# Fitting a minibinder to a helical site on a Bacteroidota sigma factor domain protein

A tryptophan stands out at this site, set in a nonpolar patch with charged side chains around its rim. It belongs to the target, an RNA polymerase sigma factor 70 region 4 type 2 domain-containing protein from Bacteroidota.

Target sequence, possibly one domain of the protein: MINDGYDIEWRRFKEGDVKALESIYRTYIKSLINFGLKITDDLDLVKDSIQDMFIELWKYRQNLTDICEPQFYLFRALRNKLSRAMSRQSFVGIGEMQLSSDDMPTTYVELEILAREQEMQTRATLQQLLERLPKRQQEAVYLRFYCNFSYEAIASIKDMNYQSVLNLIQRALKTLRTEYSAIPPNR

Starting minibinder, 67 residues: MTFEEFERRYGGSDPPYWINALRYISDRAKGRSAEEKEELEERLIEIVEGVPQEERVERLREFLRSL

Backbone model:
Amino acid sequence: MINDGYDIEWRRFKEGDVKALESIYRTYIKSLINFGLKITDDLDLVKDSIQDMFIELWKYRQNLTDICEPQFYLFRALRNKLSRAMSRQSFVGIGEMQLSSDDMPTTYVELEILAREQEMQTRATLQQLLERLPKRQQEAVYLRFYCNFSYEAIASIKDMNYQSVLNLIQRALKTLRTEYSAIPPNR
Amino acid sequence: MTFEEFERRYGGSDPPYWINALRYISDRAKGRSAEEKEELEERLIEIVEGVPQEERVERLREFLRSL
Repeated sequence: MINDGYDIEWRRFKEGDVKALESIYRTYIKSLINFGLKITDDLDLVKDSIQDMFIELWKYRQNLTDICEPQFYLFRALRNKLSRAMSRQSFVGIGEMQLSSDDMPTTYVELEILAREQEMQTRATLQQLLERLPKRQQEAVYLRFYCNFSYEAIASIKDMNYQSVLNLIQRALKTLRTEYSAIPPNR
Repeated sequence: MTFEEFERRYGGSDPPYWINALRYISDRAKGRSAEEKEELEERLIEIVEGVPQEERVERLREFLRSL
């Protein structure tokens, strides 16, 4: 019974139910891959990291708490694992850019553009524009608008403060708005 | 179920082989103590953690076949 708002399938997985583990994997694998590709272009690294994450999840399942949103936990875990793996590739990798605020107008128009799934041409164009954003902006936009995380959850996932997340997303939306308006209509 | 039947039905990569291997262990451990089941799972995890990703499936196959 969901009297605490906790995810029942997550609880069954914690208790050793392999079918629950499989169900969690199937439910989140596609979004985990898509999210990982916002962090790095290395698909093999993303896939390997997801596998290692699920192995650790199973191994240490008895130490986990009940949670309301498994997707939030999994995305945070994956981001941490990828960040560590990229550092081990003997790299700059730590480049953690904290965007300063230069705060911006409302974001309602961009929400409608991103949420319009009925216009196939517009959606394909928007995806191309999203892919041109800096990776940090792609990650934040994906978490906010495709995964429906709150700004507070995104801040926790990205290890940023709330205002920085707000500024990051608003800057991304401003870029998308500007470039979308500049695209010539189909002729 | 037999190992051959398991491999035919679950030998692919979706879900990952190690997840289906956990299910196979649970089936083969029917009637054994909880301690024996845990021991088999620990050996599975040791295999998965002990080899590169590309070798995991074959090493798991060897393990499951020996059961």

All structures and binding outcomes here are predicted, and none is measured. Each variant is built on and compared with the baseline, the best design so far.

## The rim of the site

The first variant combines P16H, I45F and Q53E. Binder loop residue P16 rests on target Y25 and Q51, I45 in helix 3 on target K59, and Q53 in helix 4 on target Q51. Predicted binding is reduced. F45 spreads across target I55, W58 and K59, but H16 keeps only Y25, now with a hydrogen bond, and E53 has no lasting partner. Binder W18 also loses target L21 and Q51, which may outweigh the new packing.

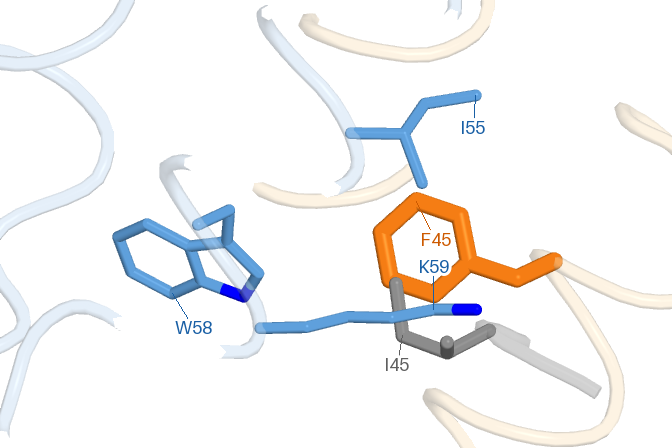
I45F beside target I55, W58 and K59, with the old side chain gray, the new one orange and target residues blue. The close-ups each come from a single predicted structure, whose polar contacts are dashed; the description keeps to bonds found in a majority of the models.

P15Y replaces a loop proline lying against target E22 and Y25. It is predicted to improve binding and enters the baseline. The tyrosine keeps that packing and hydrogen-bonds to target R26, although binder D14 loses its salt bridge to R26. A larger side chain probably covers this edge better.

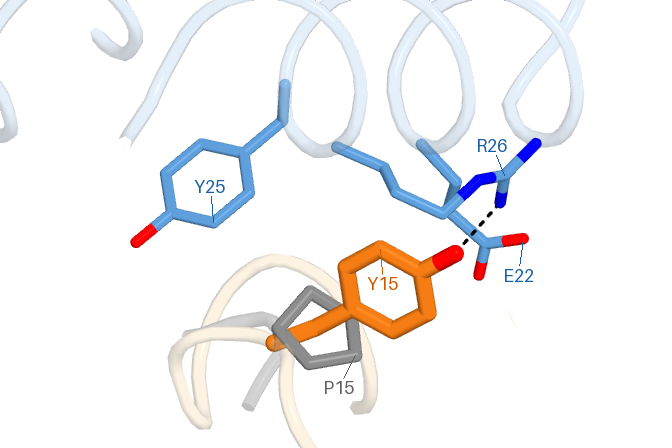
P15Y with target E22, Y25 and R26.

Next come R32K, E41Q and Q53R. Loop residue R32 has no stable target contact, E41 in helix 3 pairs with target R61, and Q53 now touches target D48 and hydrogen-bonds to D52. This variant comes out ahead in the prediction, and all three changes carry forward. K32 stays unengaged, Q41 grazes target V18 and W58, and R53 forms a salt bridge with target D48. A positive charge beside acidic residues is a plausible reason, though it is not tested alone.

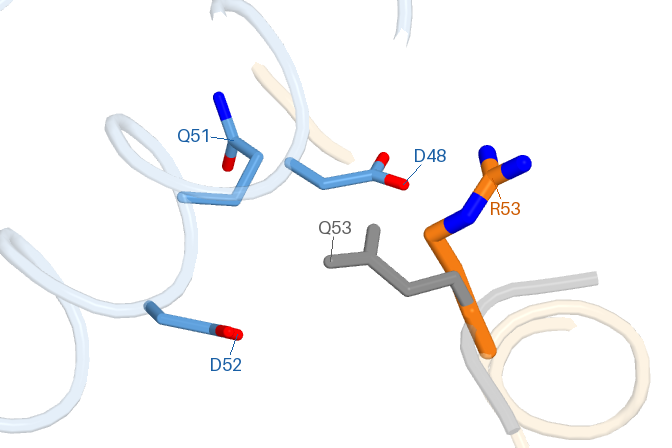
Q53R with target D48, Q51 and D52.

Y15H, R23V and R53A alter the tyrosine on target E22, Y25 and R26, along with two arginines. R23 in helix 2 lies along target V18 and the like-charged K19 while pairing with E22, and R53 pairs with target D48. Predicted binding is sharply reduced. H15 only brushes target R26, V23 touches target V18 and E22 with no charge to offer, and A53 disengages. The lost salt bridges probably contribute.

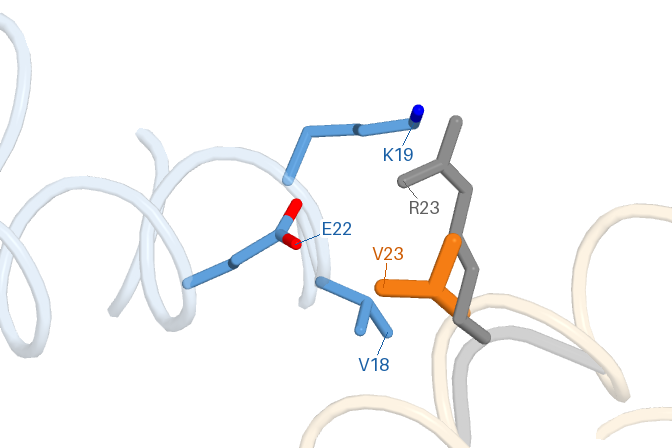
R23V with target V18, K19 and E22.

Y15P, N20Q and R53Q restore two starting residues and change a helix 2 position with no regular target partner. Beforehand, Y15 hydrogen-bonds to target R26 and R53 pairs with target D48. The combination is predicted to impair binding. P15 retains target E22 and Y25 but misses R26, while Q53 skims target D48 and Q51. This fits the idea that positions 15 and 53 contribute to the earlier gains.

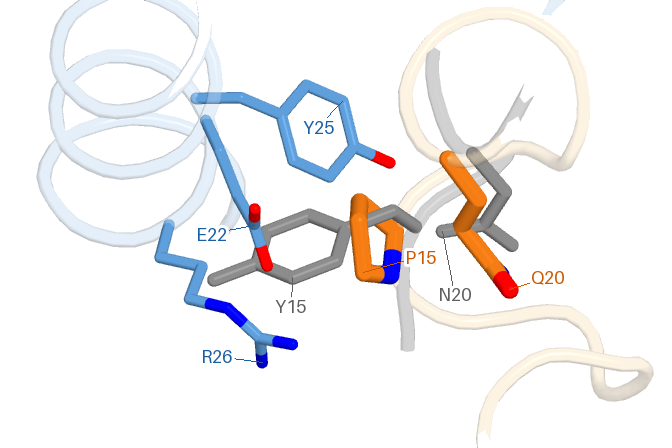
Y15P and N20Q with target E22, Y25 and R26.

## The nonpolar patch and the neighboring loop

W18R, L22A and R53P reach into the center. In helix 2, W18 nestles among target L21, F54, I55 and W58 and hydrogen-bonds to Q51, while L22 covers target V18 and W58. R53 supplies the bridge to target D48. The variant falls far behind in the prediction, with no reliable placement on the target. Charge in a greasy pocket, a shortened leucine and a proline in a helix could each be responsible.

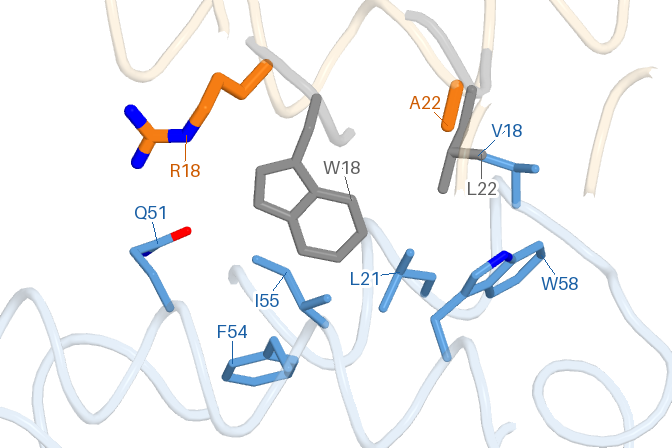
W18R and L22A laid onto the earlier design's pose, with target V18, L21, Q51, F54, I55 and W58.

Y15D, P16L and R53S change the loop pair covering target E22, Y25, R26 and Q51, plus the partner of target D48. They are predicted to diminish binding greatly. D15 makes only glancing contacts, L16 keeps target Y25 but not Q51, and S53 offers target D48 a hydrogen bond in place of a salt bridge. Aspartate may be a poor neighbor for the acidic target E22.

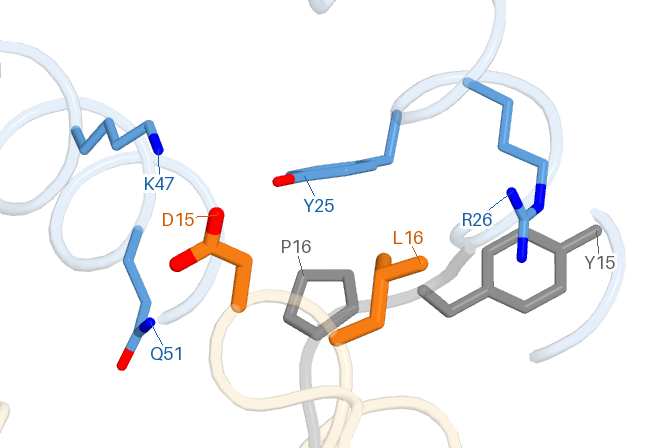
Y15D and P16L, with the old binder laid onto the new pose, near target Y25, R26, K47 and Q51.

Another variant joins Y15P, W18R and R53P, replacing residues that meet target R26, the nonpolar patch and target D48, respectively. Predicted binding drops steeply, and no trustworthy complex emerges. Binder L22 is intact here, so keeping it is not enough. The W18R and R53P pair is the likely cause, but their effects cannot be separated.

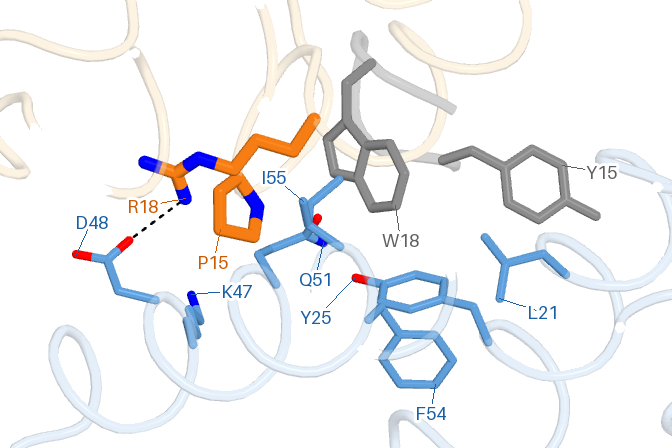
W18R and Y15P with target residues including L21, Y25, Q51, F54 and I55.

## Around target E22, Y25 and R26

Y15I alone swaps out the ring that rests on target E22 and Y25 and hydrogen-bonds to R26. Predicted binding is essentially unchanged, so the baseline keeps tyrosine. I15 packs against the same residues, and binder D14 regains its salt bridge to target R26. Nonpolar bulk plus that bridge seems to substitute for the tyrosine.

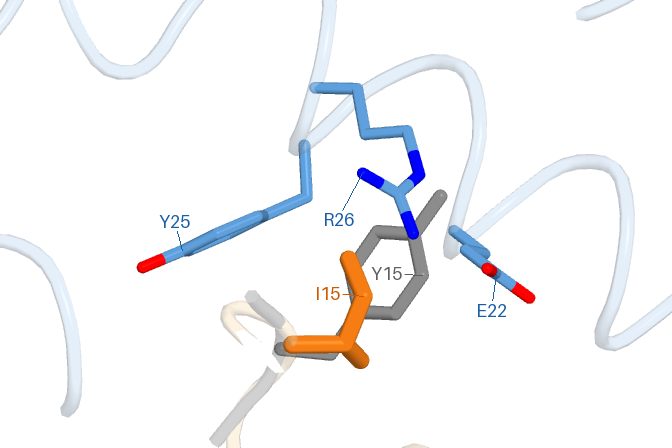
Y15I with target E22, Y25 and R26.

R23Q removes the arginine that lies on target V18 and K19 and pairs with E22. This single change is predicted to be harmful. Q23 preserves the packing but not the salt bridge, suggesting that attraction to target E22 is worth more than relief from the nearby positive charge of target K19.

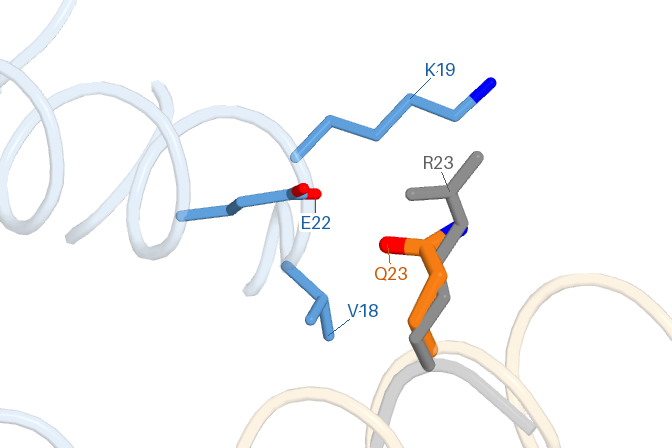
R23Q with target V18, K19 and E22.

Y15H, L22V and Q41Y change the hydrogen-bond partner of target R26 and two residues at target V18 and W58, where L22 sits snugly and Q41 loosely. The variant comes out behind in the prediction. H15 keeps its packing but loses the hydrogen bond, V22 adds target L21, and Y41 leans on target W58 as binder I45 leaves it. Losing target R26 may matter, as may a poorer fit from the shorter valine.

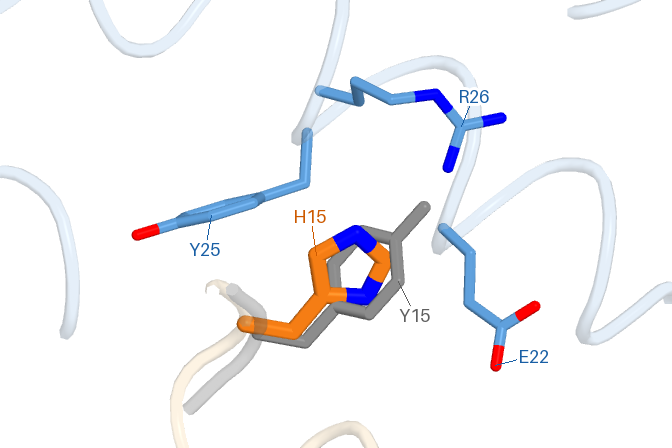
Y15H with target E22, Y25 and R26.

S13K changes a loop serine with no persistent target contact. It is predicted to be harmless but brings no clear gain, and is not kept. The lysine finds no partner either, which probably explains the indifference.

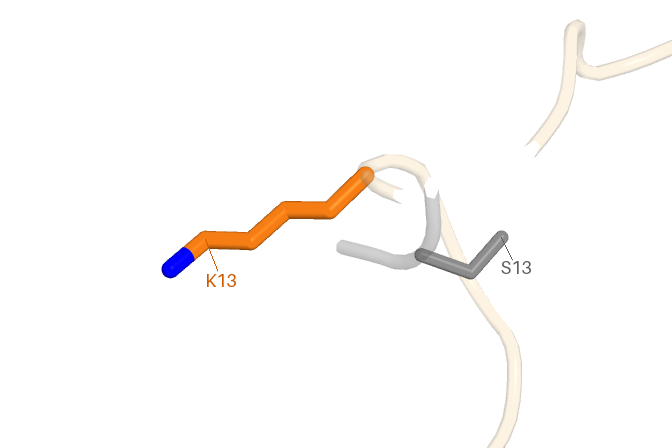
S13K, with no target residue close enough to be drawn.

## Helices 2 and 3 and their flanks

In the variant with P16Y, R23V and E49D, the outgoing proline touches target Y25 and Q51, the arginine pairs with target E22, and the helix 3 glutamate pairs with target K59. The set is predicted to impair binding severely. D49 keeps its bridge, but V23 cannot form one and Y16 holds only target Y25. Binder Y15 moves from its usual partners to target I29 and K47, so a rearranged loop may compound the lost charge.

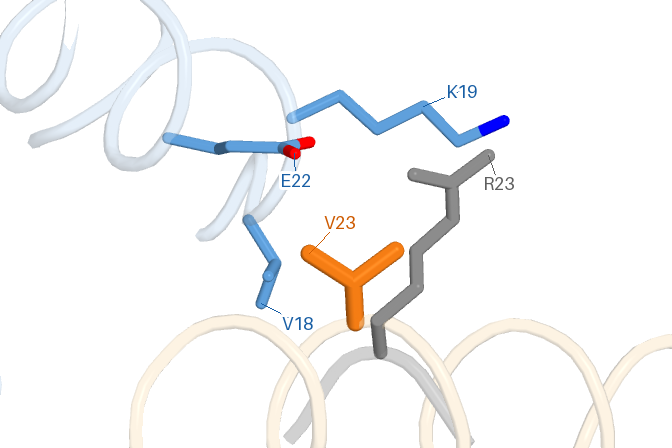
R23V beside target V18, K19 and E22.

Q41M, V48F and E49D all lie in helix 3, where Q41 grazes target V18 and W58, V48 meets target I55, and E49 pairs with target K59. Predicted binding is greatly reduced. M41 packs more fully, F48 adds target Q51 and D49 keeps the bridge, yet the binder shifts and its Y15 leaves target E22, Y25 and R26. The bulky phenylalanine may act as a wedge, gaining local contact at the loop's expense.

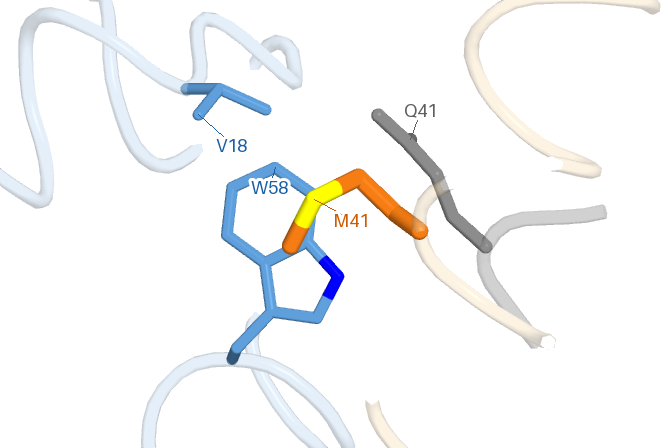
Q41M with target V18 and W58.

Y15N, I19V and E38D each shorten a side chain. Y15 spans target E22, Y25 and R26, I19 in helix 2 covers target L21 and Y25, and E38 in helix 3 reaches target R61 and Q62. This variant comes out far behind in the prediction. N15 still hydrogen-bonds to target R26, but neither it nor V19 touches target Y25, and D38 loses its partners. Uncovering that ring and breaking the salt bridge to target R61 are both likely costs.

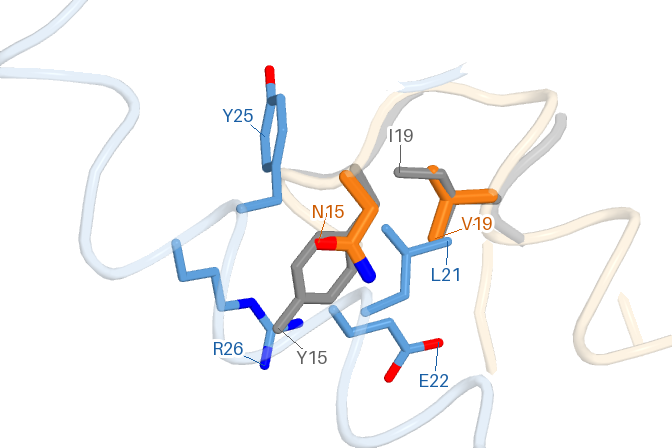
Y15N and I19V with target L21, E22, Y25 and R26.

Y15I returns alongside Y24F in helix 2 and L44A in helix 3. Of the old residues, only Y15 steadily touches the target, at E22, Y25 and R26. Together the changes are predicted to boost binding, and all enter the baseline. I15 again packs on those residues and binder D14 pairs with target R26, while F24 and A44 stay off the interface. Since Y15I alone is neutral, the other changes presumably contribute, perhaps through the binder's own fold. The contacts do not explain the gain.

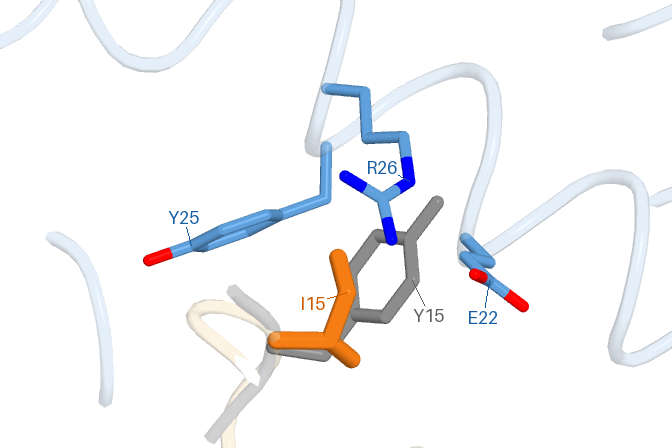
Y15I beside target E22, Y25 and R26.

D14T, L22E and R53Y replace the loop's salt bridge to target R26, the leucine on target V18 and W58, and the arginine now paired with target D48 and D52. They are predicted to be very harmful, leaving the binder's position unresolved. A carboxylate facing nonpolar surface, together with the loss of charge pairs on both flanks, is a likely explanation.

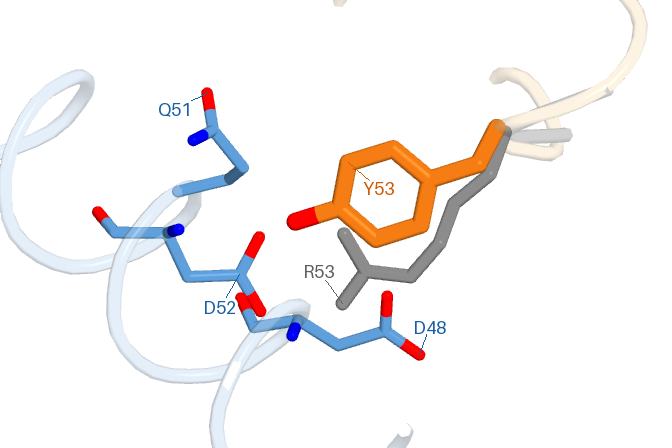
R53Y laid onto the earlier design's pose, with target D48, Q51 and D52.

## What this target wants from a binder

The best design overall carries P15I, Y24F, R32K, E41Q, L44A and Q53R relative to the start. Its predicted binding is much improved, and its interface is modelled with confidence.

Final sequence: MTFEEFERRYGGSDIPYWINALRFISDRAKGKSAEEKEELQERAIEIVEGVPREERVERLREFLRSL

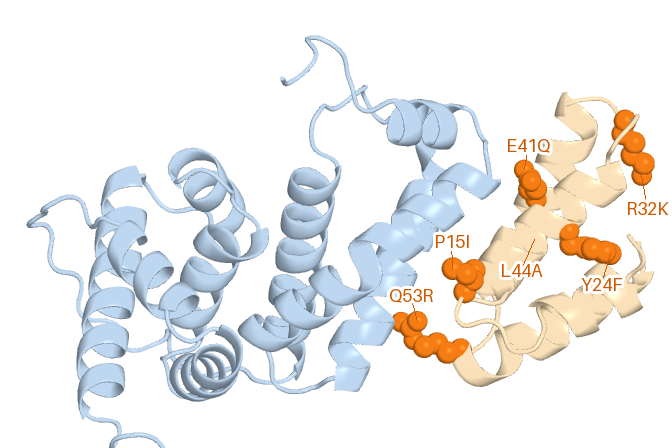
The whole final complex, with the target pale blue, the binder pale orange and side chains that differ from the start as orange spheres.

The predictions favor a nonpolar center, with binder W18 against target L21, F54, I55 and W58, flanked by binder I19 and L22 and backed by I45 and V48. In the loop, they favor proline at 16 and a substantial uncharged residue at 15, isoleucine or tyrosine, that covers target Y25 and reaches R26.

Around the rim they favor complementary charges: binder R23 for target E22, binder R53 for target D48 and D52, and acidic binder residues at 14 and 49 for target R26 and K59. Of these, only R23 is tested alone.

The predictions disfavor charge at binder positions 18 or 22, aromatic bulk at 16, 45 or 48, shorter side chains at 19 and 22, and loss of the rim arginines. Most of those warnings come from combined changes, so they are less certain for any single position.